A histidine sits partway along one helix of our target, with an arginine a turn away and a stretch of small and nonpolar side chains beside it. The target is a metal ABC transporter substrate-binding protein from Cellulomonas carbonis, and we approach it with a 64-residue minibinder. Every structure and every change in binding here is computed rather than measured.

Here is the target: MAVDPVTGVLHLTGELDAESGPTLLSDLVRHAVEARDVVVDASGLTFVDHTAVQALLHARRAAEAAGGGLVVVGASDVLTWLAHECGAGDLLGTE

And here is our starting binder: PPEEFFKKIRNGDQDFMLRTLDEAEEKGVSAEEAVEIAELMDKGRDDEEAARELFEKIKAILNR

In silico complex, binder last:
Amino acid sequence: MAVDPVTGVLHLTGELDAESGPTLLSDLVRHAVEARDVVVDASGLTFVDHTAVQALLHARRAAEAAGGGLVVVGASDVLTWLAHECGAGDLLGTE
Amino acid sequence: PPEEFFKKIRNGDQDFMLRTLDEAEEKGVSAEEAVEIAELMDKGRDDEEAARELFEKIKAILNR
């Protein structure tokens, strides 16, 4: 996870799965609470599974608890499909 | 049971972790609580003190 110091966008890279998920969730939640309105760029993710969607959902809930929100941009077709399968299509900035 | 909880956290059982988070969030967690839970879930895979602290925090949340 890398934060763009100019835009504040969180750039996710590599694999987001059961092995990396807890660390990413911890980093995402911490940043979401601090920044409140968080944009997460998923275009650099090379592998995702259903735990990726759940981690993003929990990070969004933390941002909302802090008074902000979280949206994911640049999601692959796989991540988009998984989000809809989990009933979490609104992560992608849709209604 | 606390010992099965600790085993699940130490083994990195992501489905168990996510289900546990879902239950806690249904009770309504603050932003600070969400940060603490996420950090403890990450650390608890390698740290028994962190896993124990996570268990107590979750138990307290579910009982309120």
């Amino acid at each position: 996870m890398a934060v763009d110091p100019v835009t504040g966008v969180l750039h996710l890279t590599g694999e987001l799965d059961a092995e990396s998920g807890p660390t990413l969730l911890s980093d995402l939640v911490r940043h979401a609470v601090e920044a409140r309105d968080v944009v997460v760029d998923a275009s650099g993710l090379t592998f995702v599974d259903h735990t990726a969607v759940q981690a993003l959902l929990h990070a969004r809930r933390a941002a909302e608890a802090a008074g902000g929100g979280l949206v994911v941009v640049g999601a692959s077709d796989v991540l988009t499909w998984l989000a809809h399968e989990c009933g979490a299509g609104d992560l992608l900035g849709t209604e | 049971p606390p010992e099965e909880f600790f085993k699940k956290i130490r083994n990195g059982d992501q489905d168990f972790m996510l289900r546990t988070l879902d239950e806690a969030e249904e009770k309504g967690v603050s932003a600070e609580e969400a940060v603490e839970i996420a950090e403890l879930m990450d650390k608890g895979r390698d740290d028994e003190e962190a896993a124990r602290e996570l268990f107590e925090k979750i138990k307290a949340i579910l009982n309120r």

The binder's second helix runs past that histidine and arginine, target H58 and R61. Its third helix lies along the target helix carrying P22, S26 and V29.

## Round 1: positions 21 and 34

First comes L21Y + A34I. Predicted verdict: a severely impaired binder. In the starting design, binder L21 rests on target H58, while A34 grazes target V29 and A62. The variant cannot be placed reliably, so crowding by the larger side chains is only a guess.

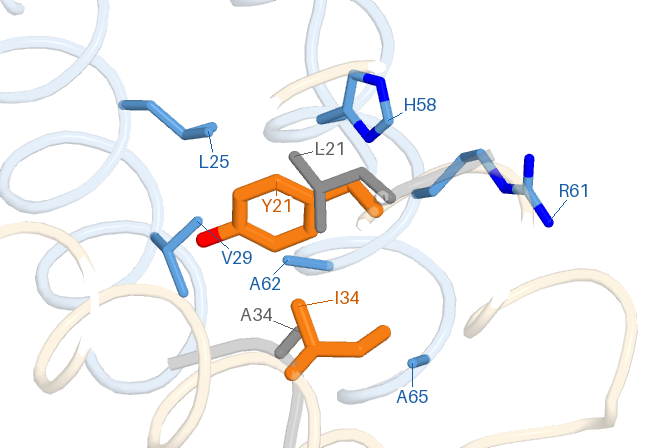
A34I and L21Y are shown near target V29, H58 and A62, with old side chains gray, new ones orange and target residues blue. The close-ups each come from a single predicted structure, whose polar contacts are dashed; only those that persist from model to model count as bonds in the text.

## Round 2: positions 21 and 38

With L21F + A38E, the predicted interaction suffers badly, again without a dependable pose. Binder A38 normally nestles against target L25, S26 and V29. A charged glutamate plausibly fits poorly there, though the new ring at position 21 may share the blame.

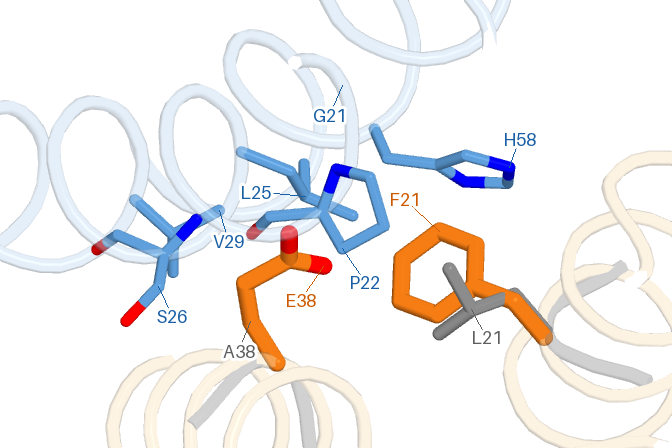
A38E and L21F are overlaid on the earlier pose, beside target L25, S26, V29 and H58.

## Round 3: positions 15, 22 and 34

When we model D15N + D22A + A34F, the complex is destabilized. Binder D15 starts out hydrogen-bonded to target H50, and D22 engages target H58 and R61. Alanine cannot make those polar bonds, but three mutations and an uncertain pose leave the cause open.

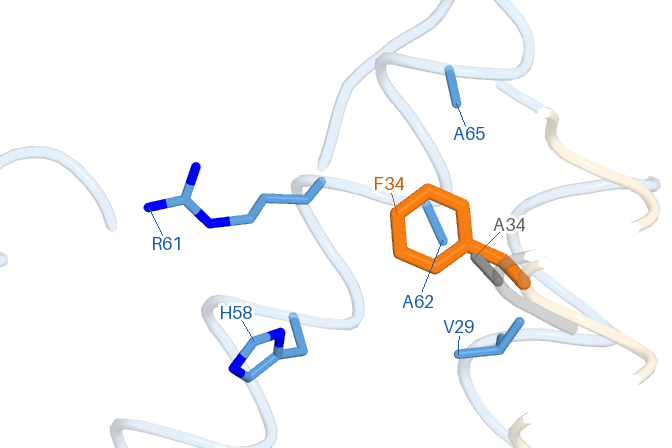
A34F appears with target V29, R61 and A62.

## Round 4: positions 15 and 35

Next is D15M + V35P. Predicted verdict: greatly impaired. Methionine gives up the hydrogen-bonding carboxylate, and proline replaces a valine lying against target V29, R30 and V33. Proline may also distort the third helix, though we have no trustworthy pose to check. The starting design remains the current lead.

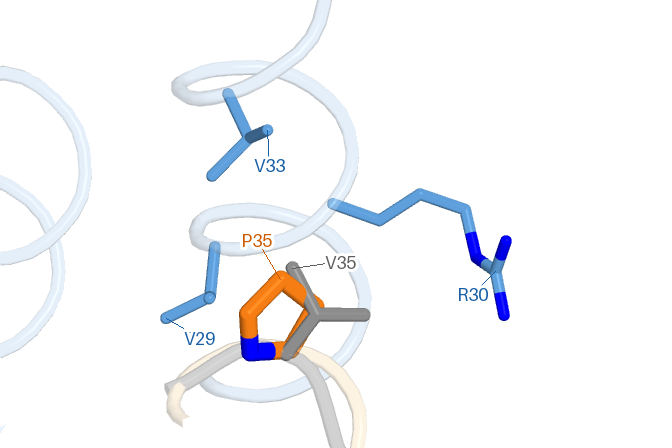
V35P is overlaid on the earlier pose, facing target V29, R30 and V33.

## Round 5: positions 14, 17 and 21

With Q14M + M17A + L21M, the predicted interaction benefits. Binder position 14 keeps target P22 and T51 and trades A18 for G21. Binder M21 reaches target L25 as well as H58, while A17 makes no lasting contact and E25 stops packing against target R61. Flexible, nonpolar methionines probably suit this surface. All three mutations go forward.

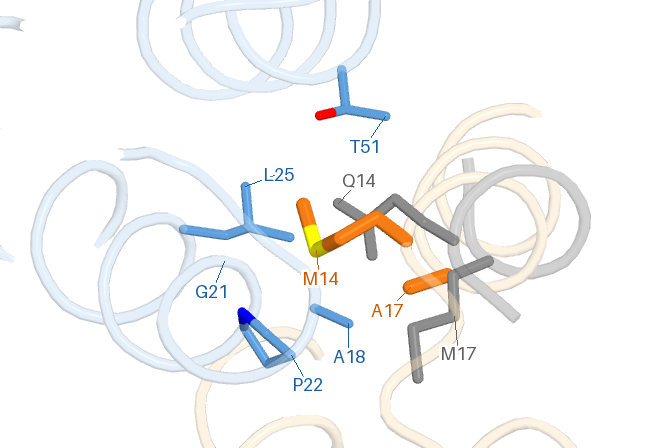
Q14M and M17A are shown near target G21, P22 and T51.

## Round 6: position 34

When we model A34L, the complex is stabilized. Where alanine only skimmed the surface, leucine sits against target A62, probably filling spare room. Elsewhere, binder E25 regains its packing on target R61, while L18 loses its packing on target H58 and M21 loses target L25. Leucine joins the current lead.

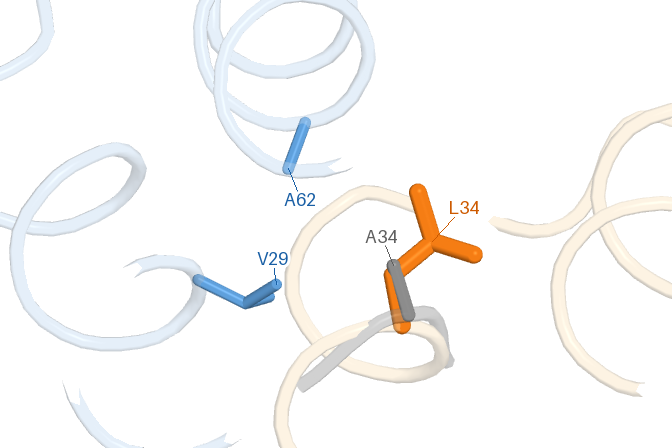
A34L is drawn with target V29 and A62.

## Round 7: position 14

Now consider the reversion M14->Q. Predicted verdict: a much weaker binder. Glutamine still touches target G21, P22 and T51, and even adds A18, so the contacts alone don't explain the drop. Burying a polar amide here is probably costly. We keep methionine.

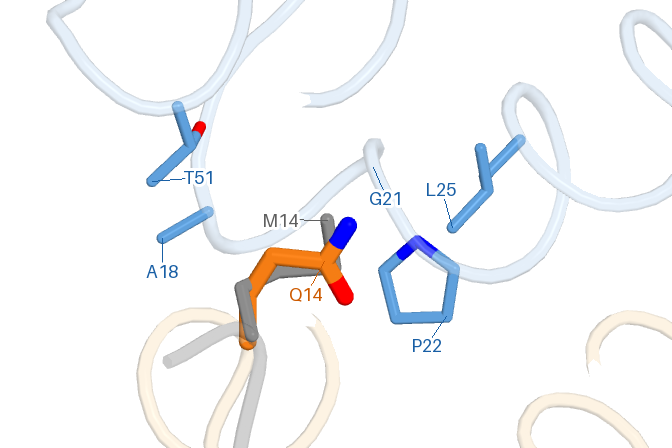
M14->Q is shown among target A18, G21, P22 and T51.

## Round 8: positions 18, 20 and 39

With L18->F + T20->I + E39->D, the predicted interaction is essentially unaffected. Phenylalanine extends leucine's packing on target T51 and Q54 to L25, A55 and H58. However, binder D39 loses the salt bridge to target R30, D22 loses its hydrogen bond to target H58, and I20 stays out of contact. Gains and losses may cancel, and the current lead stands.

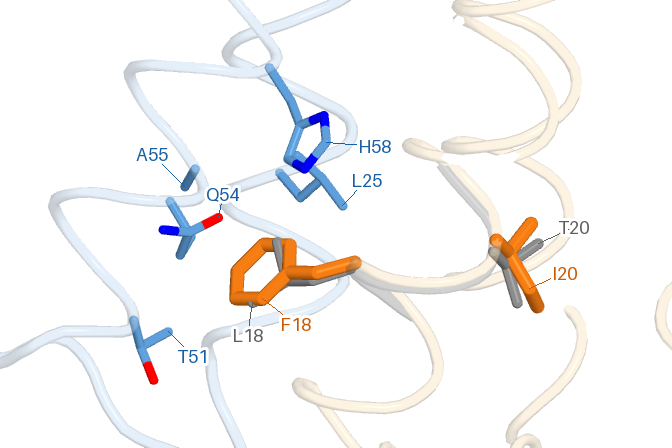
L18->F and T20->I appear with target L25, Q54, A55 and H58.

## Round 9: positions 18 and 30

When we model L18->F + S30->T, the complex is stabilized. The ring makes the same broad contacts, binder M14 reaches target L25, and T30, in a loop, brushes target A65. Binder E39 loses its salt bridge and E25 its packing on target R61, but D22 keeps its hydrogen bond this time. The ring is the likelier contributor, although it is never tested alone. We carry both forward.

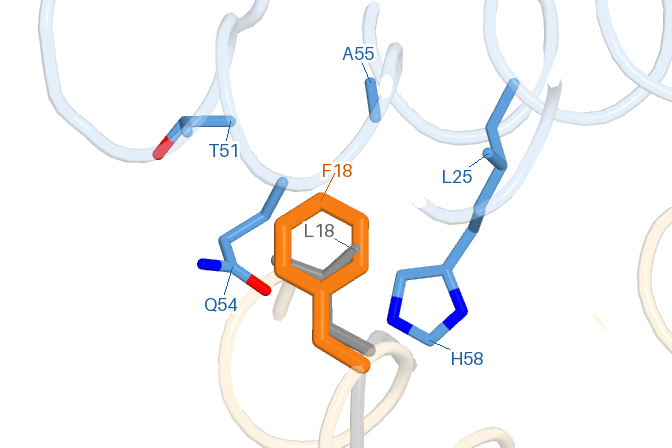
L18->F is shown against target L25, T51, Q54, A55 and H58.

## Round 10: leucine at 39

Next is E39->L. Predicted verdict: an equivalent binder. In the current lead, this glutamate only grazes target S26, and leucine does the same. The charge seems dispensable, and we leave the design unchanged.

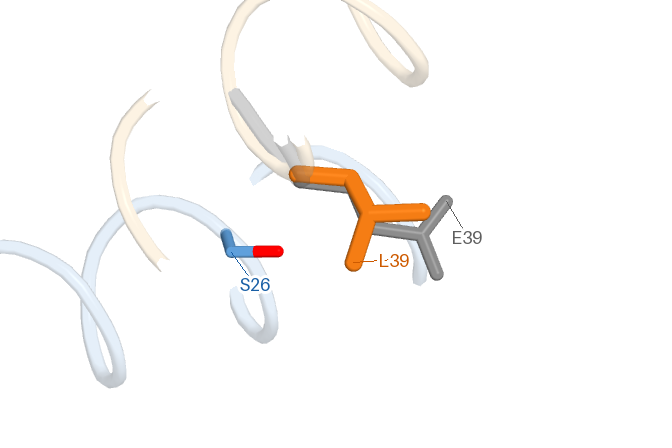
E39->L is drawn beside target S26.

## Round 11: aspartate at 39

With E39->D, the predicted interaction is about the same. The shorter acid also just skims target S26, which suggests a tolerant position at the rim. Glutamate stays.

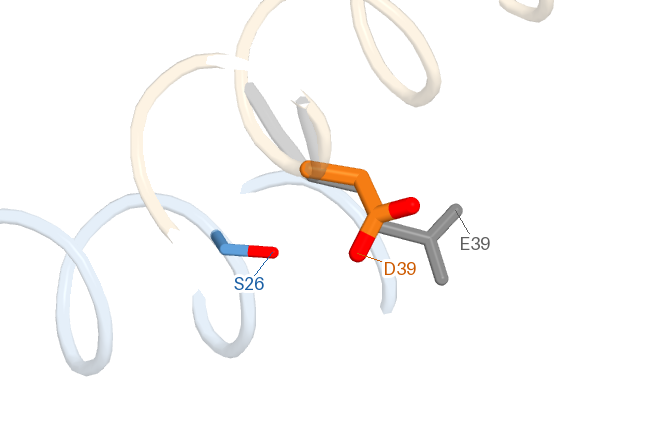
E39->D is drawn beside target S26.

## Round 12: positions 39, 42 and 45

When we model E39->D + D42->N + R45->T, the complex is destabilized. Binder N42 preserves aspartate's hydrogen bonds to target T23. Threonine at 45 still touches target P22, but loses arginine's bonds to T23 and the backbone of A18 and E19. That lost reach is the likeliest cause, though removing the charge at 42 may also matter.

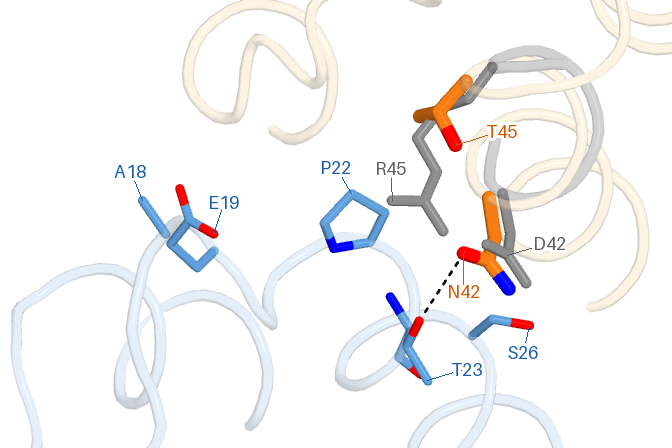
D42->N and R45->T appear with target A18, E19, P22 and T23.

## Round 13: positions 2 and 22

Now take P2->D + D22->S. Predicted verdict: an impaired binder. Position 2 has no lasting target contact either way. Binder D22 hydrogen-bonds to target H58 and forms a salt bridge with R61, whereas serine hardly reaches either, which probably explains the loss.

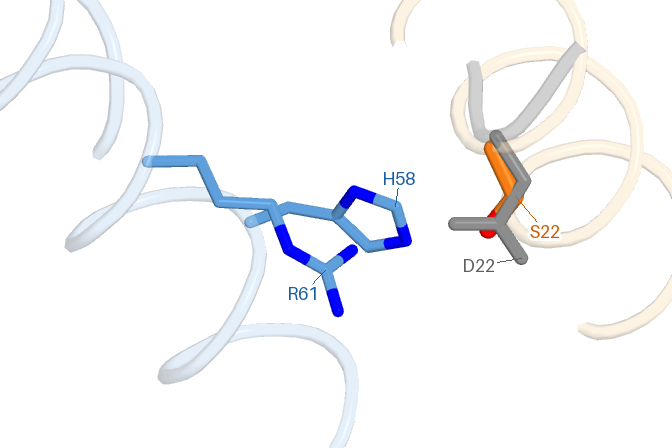
D22->S is shown facing target H58 and R61.

## Round 14: positions 14 and 18

With M14->W + F18->W, the predicted interaction suffers heavily. Binder W14 picks up target A18 but leaves G21, L25 and T51, and W18 also loses target T51. Farther away, binder R45 loses its hydrogen bond to target T23. Two tryptophans may be too bulky for this shared patch.

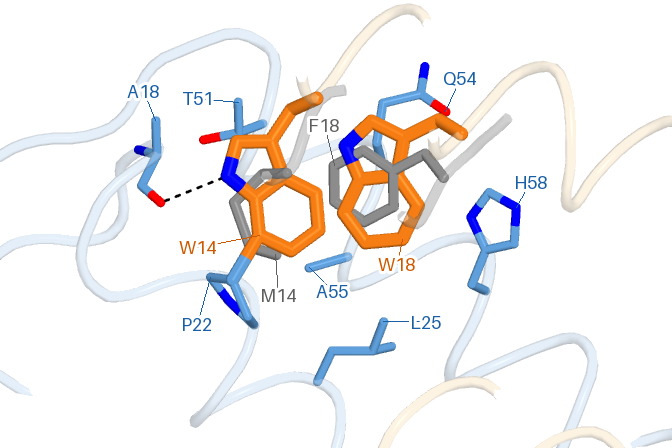
F18->W and M14->W appear with target A18, P22, L25, T51 and H58.

## Round 15: positions 25 and 34

When we model E25->Y + L34->I, the complex is strongly destabilized. Tyrosine keeps a hydrogen bond to target H58 but gives up the salt bridge to R61. Binder D22 also loses its bond to that histidine, and F18 loses target L25. Isoleucine adds contact with target V29, though its branching near the backbone may suit the helix less well. Either mutation could be responsible.

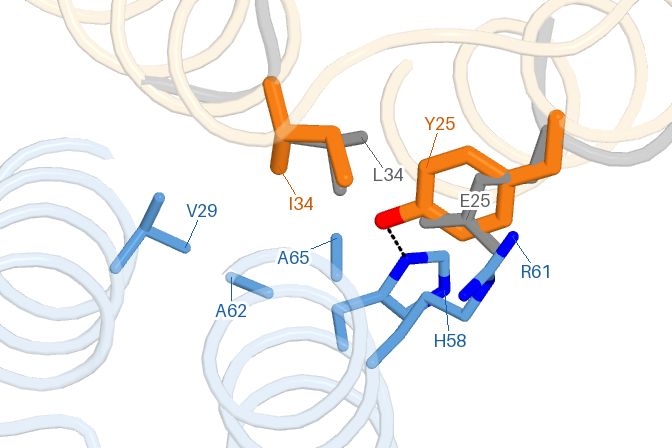
L34->I and E25->Y are shown near target V29, H58, R61 and A62.

## Round 16: positions 18, 25 and 39

Here is F18->E + E25->D + E39->Q. Predicted verdict: sharply impaired. The binder shifts, with E18 leaving the ring's patch to pair with target R61, and M14 moving from target G21, P22 and L25 to Q54 and C86. Binder D25 keeps its salt bridge but loses target H58, while Q39 remains peripheral. Putting a charge in place of the ring plausibly drives the rearrangement.

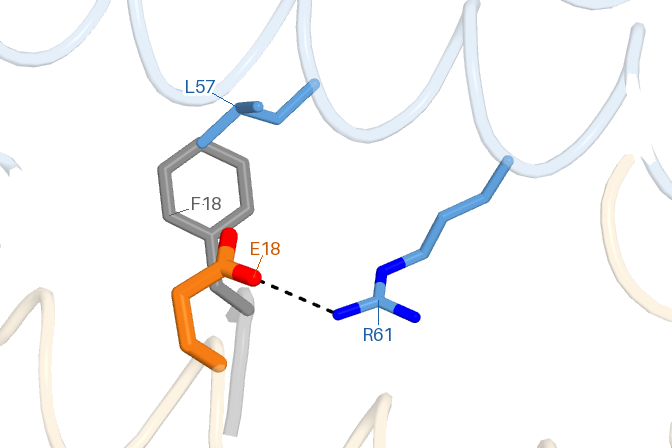
F18->E is shown near target L57 and R61, with the old binder overlaid on the new pose.

## What this target wants

The best design comes from round 9 and is predicted to bind far better than the start. It carries Q14->M + M17->A + L18->F + L21->M + S30->T + A34->L.

Its sequence is: PPEEFFKKIRNGDMDFAFRTMDEAEEKGVTAEELVEIAELMDKGRDDEEAARELFEKIKAILNR

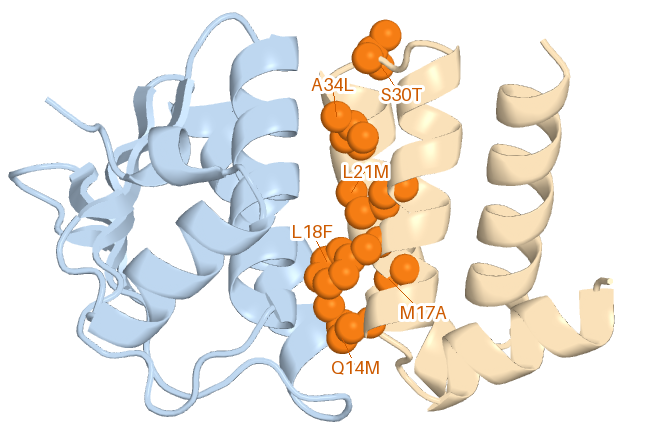
The final complex shows the target in pale blue and the binder in pale orange, with mutated side chains as orange spheres.

The predictions favor a nonpolar center: methionine at binder position 14 against target P22 and T51, phenylalanine at 18 spanning target L25 to H58, and leucine at 34 on target A62. Single mutations support the choices at 14 and 34 most directly. Binder M21, A31, V35 and A38 complete the packing.

Around that center, they favor acids at binder positions 22 and 25 for target H58 and R61, with aspartate at 42 and arginine at 45 for target T23 and the neighboring loop. Position 39 tolerates either an acid or leucine.

They argue against glutamine at 14. Less certainly, because these come in combinations, they disfavor charge at 18 or 38, paired tryptophans at 14 and 18, aromatic rings at 21, isoleucine or phenylalanine at 34, proline at 35, and any swap that breaks the polar anchors at 22, 25 or 45.